Mutating a nanobody against a SWIB/MDM2 domain

The binder covers a largely helical surface of its target, a SWIB/MDM2 domain-containing protein from Sphingomonadales. Aliphatic and aromatic side chains line this surface, with polar groups and several arginines around them. All structures and outcomes here come from a prediction model rather than measurement, and real binding may differ.

Target sequence: MAKQVKVDKTNPDAVHQQIEVSPELAAVVGEGPMARGEVVSKIWDYIRKHKLQAEDDGREIEPDETLAKVVGDKRLSMFQMTAKVNAHIRSPGQEGGGKR

Starting nanobody: QVQLQESGGGTVQPGGSLKLSCSAAPELELSWFDAGWFRQAPGQEREFVAGIDHTGRSTYYADSVKGRFTISRDNAMNAVYLQMNSVKAEDTAVYYCAAGGVGGPLSDEDEYYYWGQGTQVTVSS

Structure prediction before any mutation:
């Protein structure tokens, strides 16, 4: 009898969790639900495709109009960007006062 | 000024094993970044050792360590690791952990924006 491969429906690593995104974030990454790691990949794809890293310091992001609706229109660090994008992500079953 | 923190360095005999760890404060969520290990021996330029993408599914190794070293990550623990097996005298160096943007070449030092201070590994008989 073949043993079942252990299949973990929920991985404790947040990168694999299915999440929902705000309408503003969906304009950048597409509509959810999707894996958290997919949101991360798509944000970086967007940044590279649109050349949003600052020329004088690649750690800094200069948002375009679309990304600005998520992270603000001011130049910010990658670190600050991740915090702002996280505010547009909602875990399944979490229903705060956030926008849809 | 965000810093990665390496640990686990020390002295190891040729043929031995050592595991390096890299961590960051919770506010630097490493799952947003690709990660890598670099090393610098005295009088040498810093060189790529191993890299891993943000999900942990893709890895890349310098030829000099392939088959002997394993990079891994645990995003729940906000950590990246380098398992060093079958170490050689030429592995003696300061080892640096680094984090960079997702989707760039894992071996390209210019793609890494956040760096640790380094941990010394010495292979000595």
């Amino acid at each position: 009898m073949a043993k079942q491969v252990k299949v973990d429906k929920t991985n404790p690593d947040a990168v694999h969790q299915q999440i929902e995104v705000s309408p503003e974030l969906a304009a950048v990454v597409g509509e959810g639900p999707m894996a958290r790691g997919e949101v991360v990949s798509k944000i970086w794809d967007y940044i590279r495709k649109h050349k949003l890293q600052a020329e004088d310091d690649g750690r800094e992001i200069e948002p375009d109009e679309t990304l600005a609706k998520v992270v603000g229109d001011k130049r910010l660090s990658m670190f600050q960007m991740t915090a702002k994008v996280n505010a547009h992500i909602r875990s399944p079953g979490q229903e705060g006062g956030g926008k849809r | 000024q965000v810093q990665l923190q390496e640990s686990g360095g020390g002295t190891v005999q040729p043929g031995g094993s050592l595991k390096l760890s890299c961590s960051a404060a919770p506010e630097l969520e490493l799952s947003w970044f690709d990660a890598g290990w670099f090393r610098q021996a005295p009088g040498q330029e810093r060189e790529f050792v191993a890299g891993i993408d943000h999900t942990g599914r893709s890895t890349y190794y310098a030829d000099s360590v392939k088959g002997r070293f394993t990079i891994s990550r645990d995003n729940a623990m906000n950590a990246v690791y380098l398992q060093m097996n079958s170490v050689k005298a030429e592995d003696t160096a300061v080892y640096y952990c680094a984090a960079g943007g997702v989707g760039g070449p894992l071996s390209d030092e210019d793609e890494y924006y956040y760096w640790g201070q380094g941990t010394q590994v010495t292979v000595s008989s």

Residues are numbered sequentially along each chain, without an antibody numbering scheme. Every mutation is in the binder, and each variant is compared with the baseline, the best design so far.

1. G101S and G104K, both in CDR3, are together predicted to be highly damaging. In the baseline, binder G101 makes a backbone hydrogen bond to target R48, which binder G104 only grazes. The variant has no reliable pose. Side chains may restrict the loop, or lysine may repel the arginine, but the two effects cannot be separated.

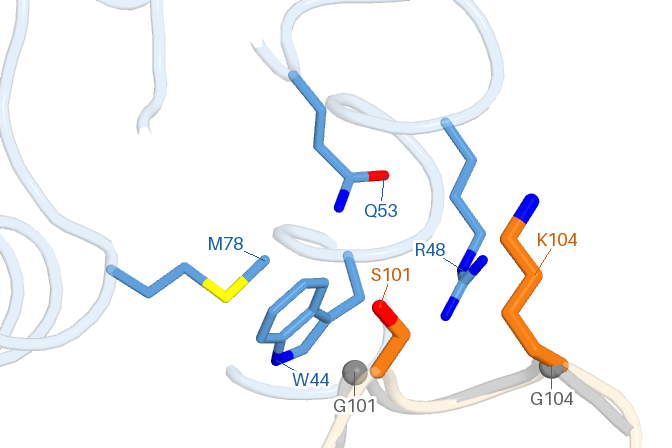
G101S and G104K, overlaid on the earlier pose near target W44, R48, Q53 and M78, with old side chains gray, new ones orange and target residues blue. Dashes in these pictures mark polar contacts in a single prediction; the text goes by what most predictions agree on, which may be fewer bonds.

2. With F33E in CDR1 and G104D in CDR3, computed binding goes down sharply. Binder F33 normally rests against target W44 and M78, and the variant cannot be placed with confidence. A carboxylate is probably a poor partner for these nonpolar residues, although the aspartate may also contribute.

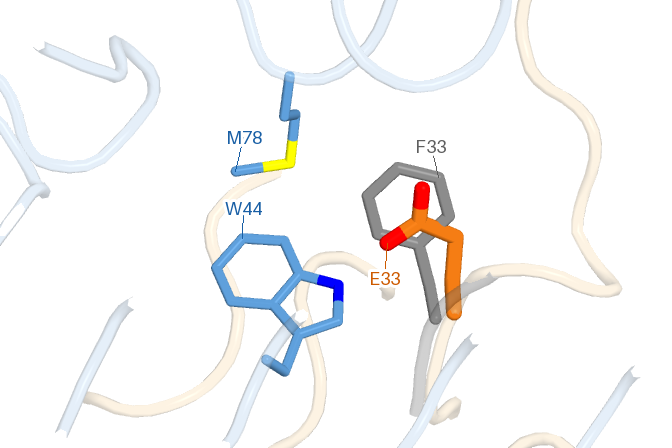
F33E with target W44 and M78.

3. Combining E29S in CDR1 with T55S in CDR2 is predicted to be strongly deleterious. Binder E29 forms a salt bridge with target R36 and a hydrogen bond to N86, while binder T55 just brushes target V15 and H16. No dependable pose remains. Serine lacks glutamate's reach and charge, making position 29 the likelier, though unproven, cause.

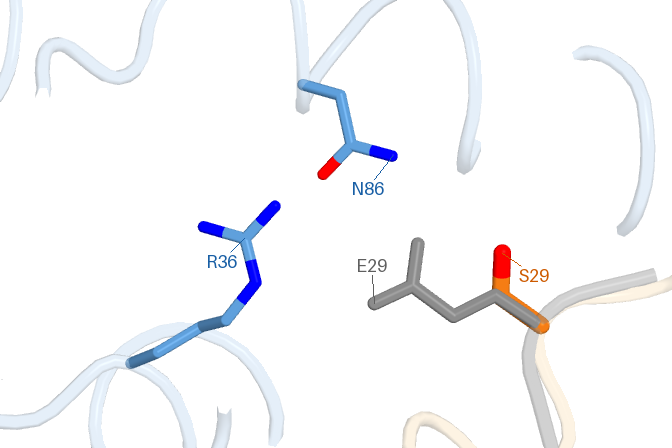
E29S overlaid on the earlier pose, with target R36 and N86.

4. S58R in CDR2 and Y114F in CDR3 are together predicted to boost binding. Binder position 58 has no consistent target contact before or after. Binder Y114 only skims target R59, M78 and F79, whereas F114 packs against R59 and M78. Losing the hydroxyl may let the ring settle closer, though neither mutation is tested alone. Both enter the baseline.

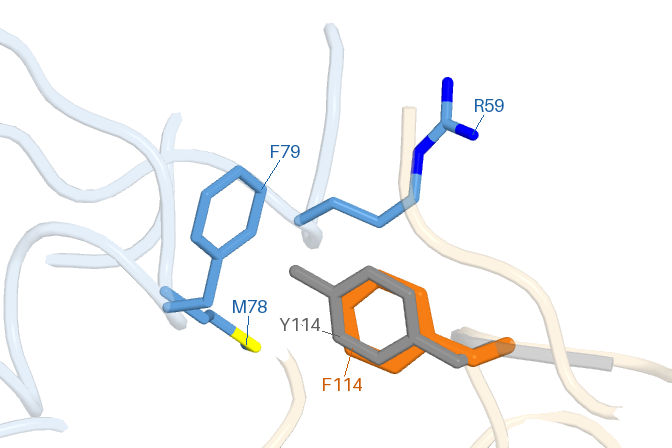
Y114F with target R59, M78 and F79.

5. The CDR1 pair W32S and F33Y is far inferior by the score. Binder W32 lies against target V40, I43, T82 and V85, with a backbone hydrogen bond to W44 and another hydrogen bond to N86. The variant yields no trustworthy pose. Serine presumably leaves much of that surface bare, and tyrosine's hydroxyl may also fit poorly beside target W44 and M78.

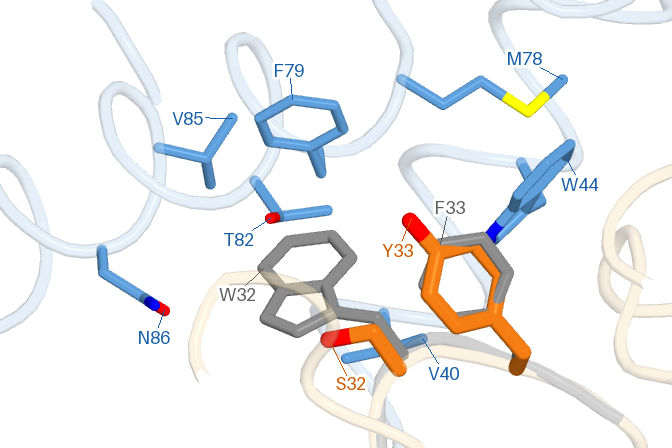
W32S and F33Y overlaid on the earlier pose, with target V40, W44, M78, F79, T82, V85 and N86.

6. F33H in CDR1 with Y113S in CDR3 is predicted to diminish binding greatly. Baseline Y113 hydrogen-bonds to target Q53 and lies against G58, R59 and M78, the last shared with binder F33. The variant's placement is uncertain. Both replacements are smaller and more polar, so either could weaken the nonpolar packing.

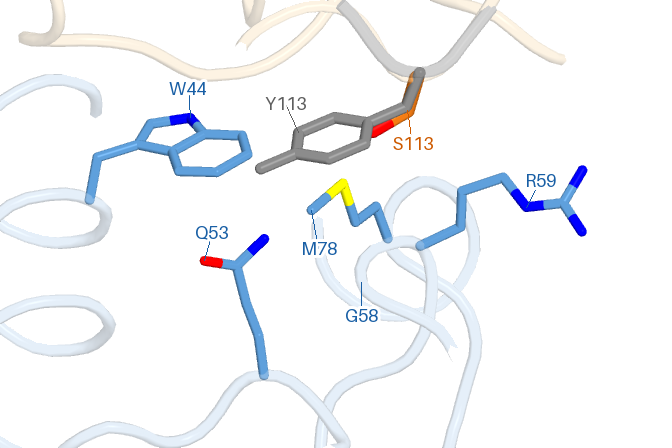
Y113S overlaid on the earlier pose, with target W44, Q53, G58, R59 and M78.

7. E29T alone, in CDR1, sends computed binding steeply down. In the current baseline, binder E29 keeps its hydrogen bond to target N86 but no longer shows the salt bridge to R36. Threonine gives no reliable pose. Together with variant 3, this suggests that a short hydroxyl side chain cannot replace the longer, acidic glutamate.

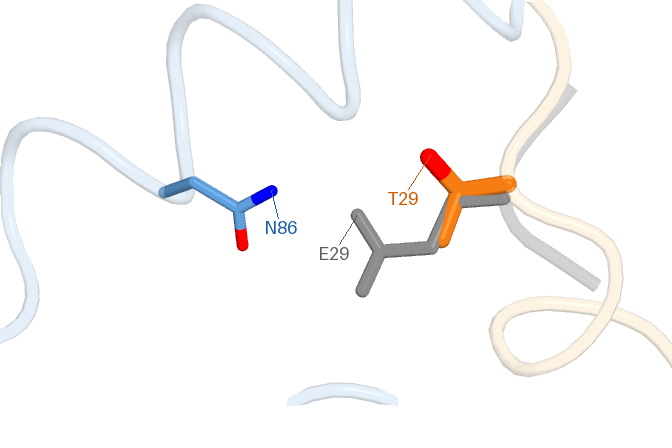
E29T overlaid on the earlier pose, with target N86.

8. W32L in CDR1 is predicted to be severely damaging. Of the tryptophan's many contacts, leucine retains only packing against target T82, and neighboring binder F33 loses target W44. Hydrophobicity alone is evidently insufficient: the broad indole ring seems necessary to span the site and may steady the adjacent residue.

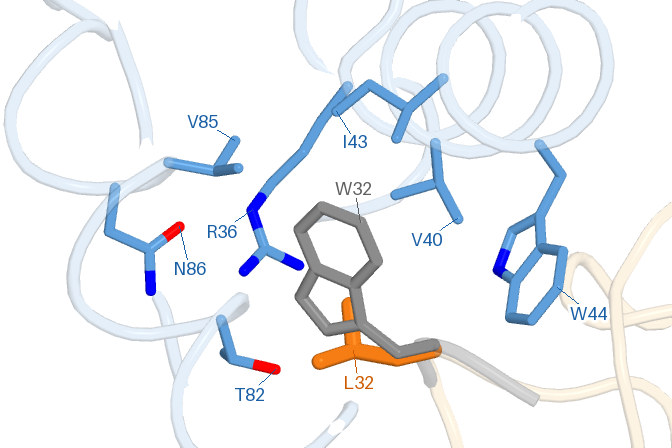
W32L with target R36, V40, I43, W44, T82, V85 and N86.

9. E111Q in CDR3 is predicted to be deleterious. Binder E111 forms a salt bridge with target R48, which glutamine scarcely reaches. Since the two side chains are similar in size and shape, the negative charge is probably what matters.

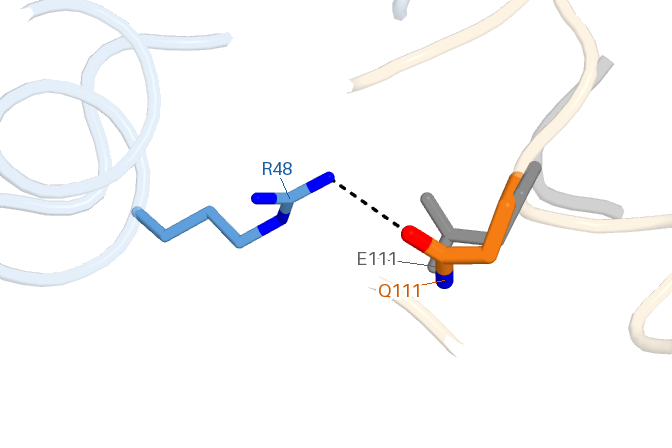
E111Q with target R48.

10. When CDR3 carries both E111K and F114D, computed binding falls a long way. Lysine forfeits the salt bridge to target R48 and finds no stable partner. Aspartate only brushes target R59, where phenylalanine packed against R59 and M78. Elsewhere, binder W32 trades target I43 for I89, and binder Y113 loses its hydrogen bond to target Q53. Charge reversal and lost packing could both contribute.

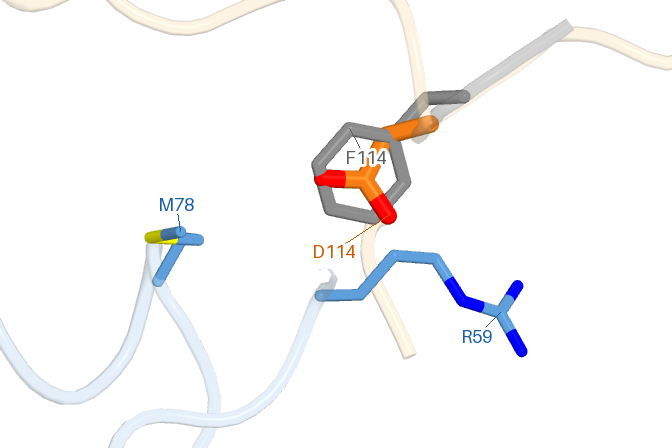
F114D with target R59 and M78.

11. S31L in CDR1 is predicted to be advantageous. Binder S31 makes only glancing contact with target V40, while leucine packs against target R36. Arginine has a hydrocarbon stem beneath its charged tip, which plausibly suits a longer nonpolar neighbor. L31 joins the baseline.

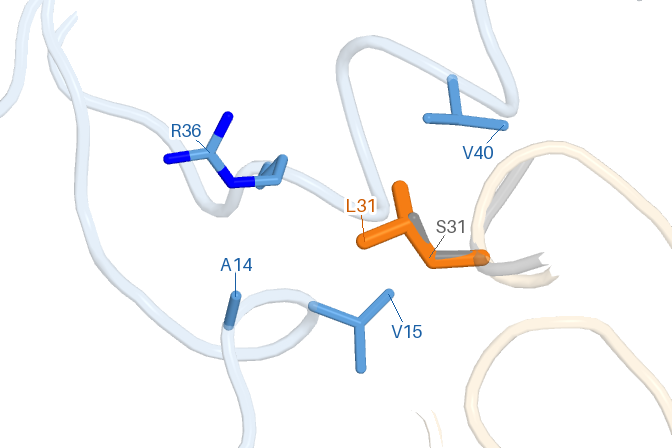
S31L with target A14, V15, R36 and V40, the old binder overlaid on the new pose.

12. Y113P in CDR3 is predicted to diminish binding substantially. Binder Y113 now packs against target W44, R59 and M78 and hydrogen-bonds to Q53. Proline keeps only R59 and M78. Besides being smaller, it constrains the backbone and lacks an amide hydrogen, so it may distort the loop.

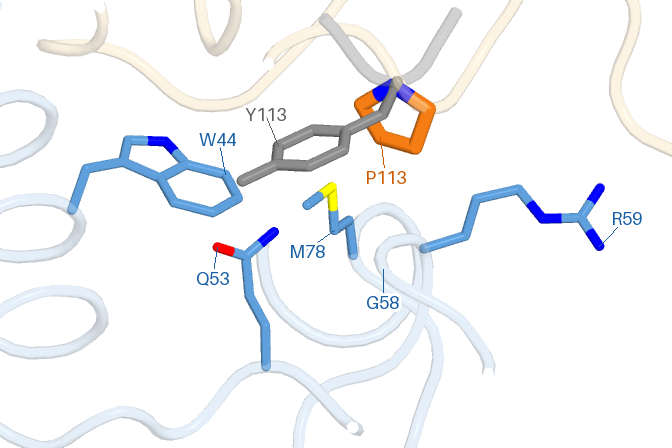
Y113P with target W44, Q53, G58, R59 and M78.

13. L28W in CDR1 is much inferior by the score. Both leucine and tryptophan pack against target F79. Binder F33 gains contact with that residue too, but binder L31 loses target R36 and binder Y113 loses target W44. The bulkier ring appears to unsettle packing elsewhere in the interface.

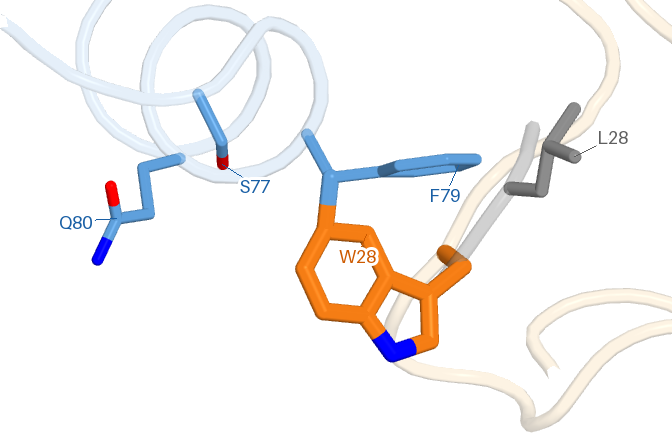
L28W with target S77, F79 and Q80.

14. G101Y and Y113H, both in CDR3, are jointly predicted to be damaging. Binder Y101 packs against target W44, R48, Q53 and M78 but lacks glycine's backbone hydrogen bond to R48. Binder H113 holds target R59 and M78 while giving up W44 and Q53, and binder W32 gains packing against target W44. The added contacts apparently fail to offset the losses, though neither mutation can be singled out.

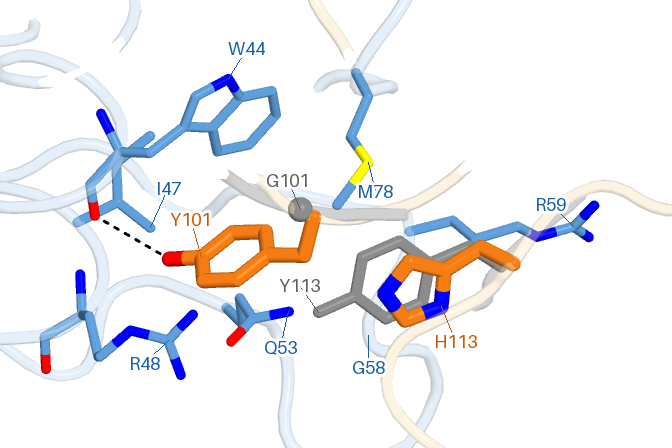
G101Y and Y113H with target W44, I47, R48, Q53, G58, R59 and M78.

15. Y113F in CDR3 is predicted to be neutral. Phenylalanine preserves the packing against target W44, R59 and M78 but cannot hydrogen-bond to Q53. That bond therefore seems to contribute little overall. The baseline is unchanged.

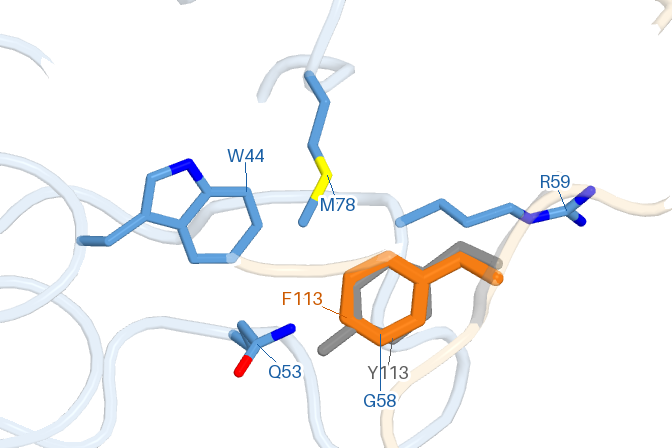
Y113F with target W44, Q53, G58, R59 and M78.

16. Y113L in CDR3 is predicted to be beneficial. Leucine packs against target G58 and R59, relinquishing tyrosine's contacts with W44, M78 and Q53. These contacts alone do not explain the gain. A branched nonpolar side chain may fit the target's loop more comfortably, without proline's backbone constraint. L113 is carried forward.

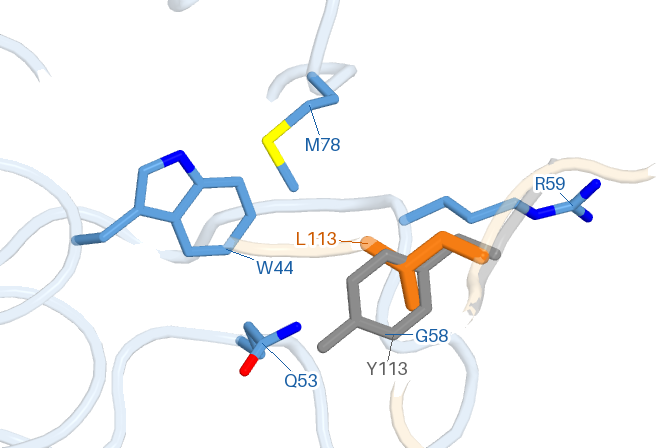
Y113L with target W44, Q53, G58, R59 and M78.

17. G101A in CDR3 is predicted to be tolerated, with essentially no net change. Alanine keeps the backbone hydrogen bond to target R48 and adds packing against W44, while binder F114 gains contact with target M78. There seems to be room for a methyl group but no advantage to it, and the baseline retains glycine.

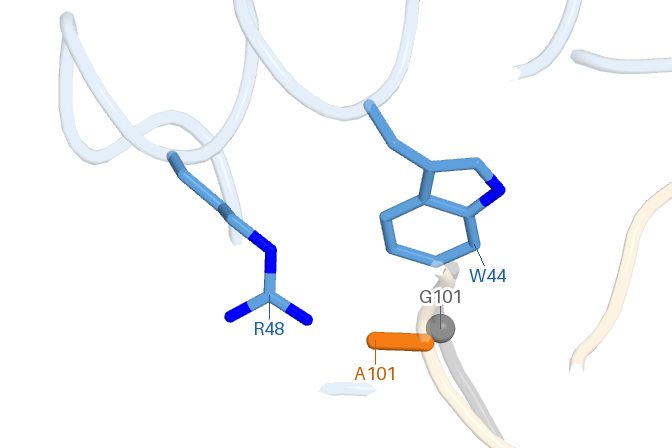
G101A with target W44 and R48.

The best design overall is variant 16, carrying S31L, S58R, Y113L and Y114F. Its interface is modelled with confidence, and its predicted binding is far better than that of the starting nanobody.

Final nanobody: QVQLQESGGGTVQPGGSLKLSCSAAPELELLWFDAGWFRQAPGQEREFVAGIDHTGRRTYYADSVKGRFTISRDNAMNAVYLQMNSVKAEDTAVYYCAAGGVGGPLSDEDEYLFWGQGTQVTVSS

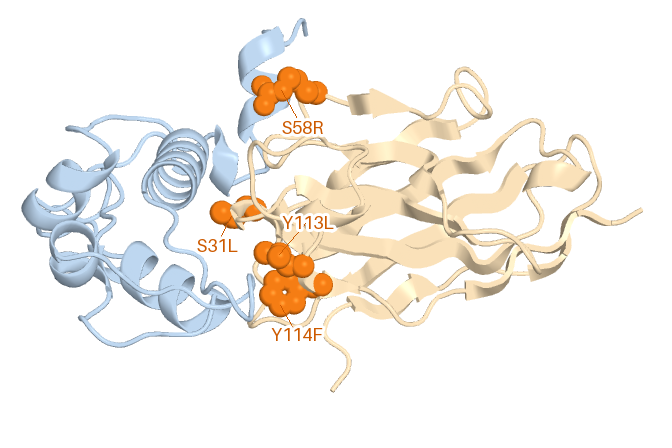
The final complex, with the target pale blue, the binder pale orange and side chains that differ from the start as orange spheres.

Against this target, the predictions favor a broad aromatic anchor in CDR1: binder W32 across target V40, I43, T82 and V85. Beside it, binder F33 covers target W44 and M78, although its replacements are tested only in pairs. Leucine suits binder position 31, against target V15 and R36, and position 28, against target F79. In CDR3, nonpolar L113 and F114 are favored along the target loop at R59.

The preferred polar partners are binder E29 for target N86 and negatively charged binder E111 for target R48. Glycine or alanine at binder position 101 preserves a backbone hydrogen bond to that same arginine. Binder H54, R57 and N75 also hydrogen-bond to the target in the final model, but their importance is untested.

The predictions argue against shrinking binder residues 29 or 32, enlarging 28 to tryptophan, removing the charge at 111 or placing proline at 113. Paired mutations also advise caution with polar replacements at 33, 113 and 114. Extra contacts are not enough in themselves: the favored side chains fit their own site while leaving the main anchors in place.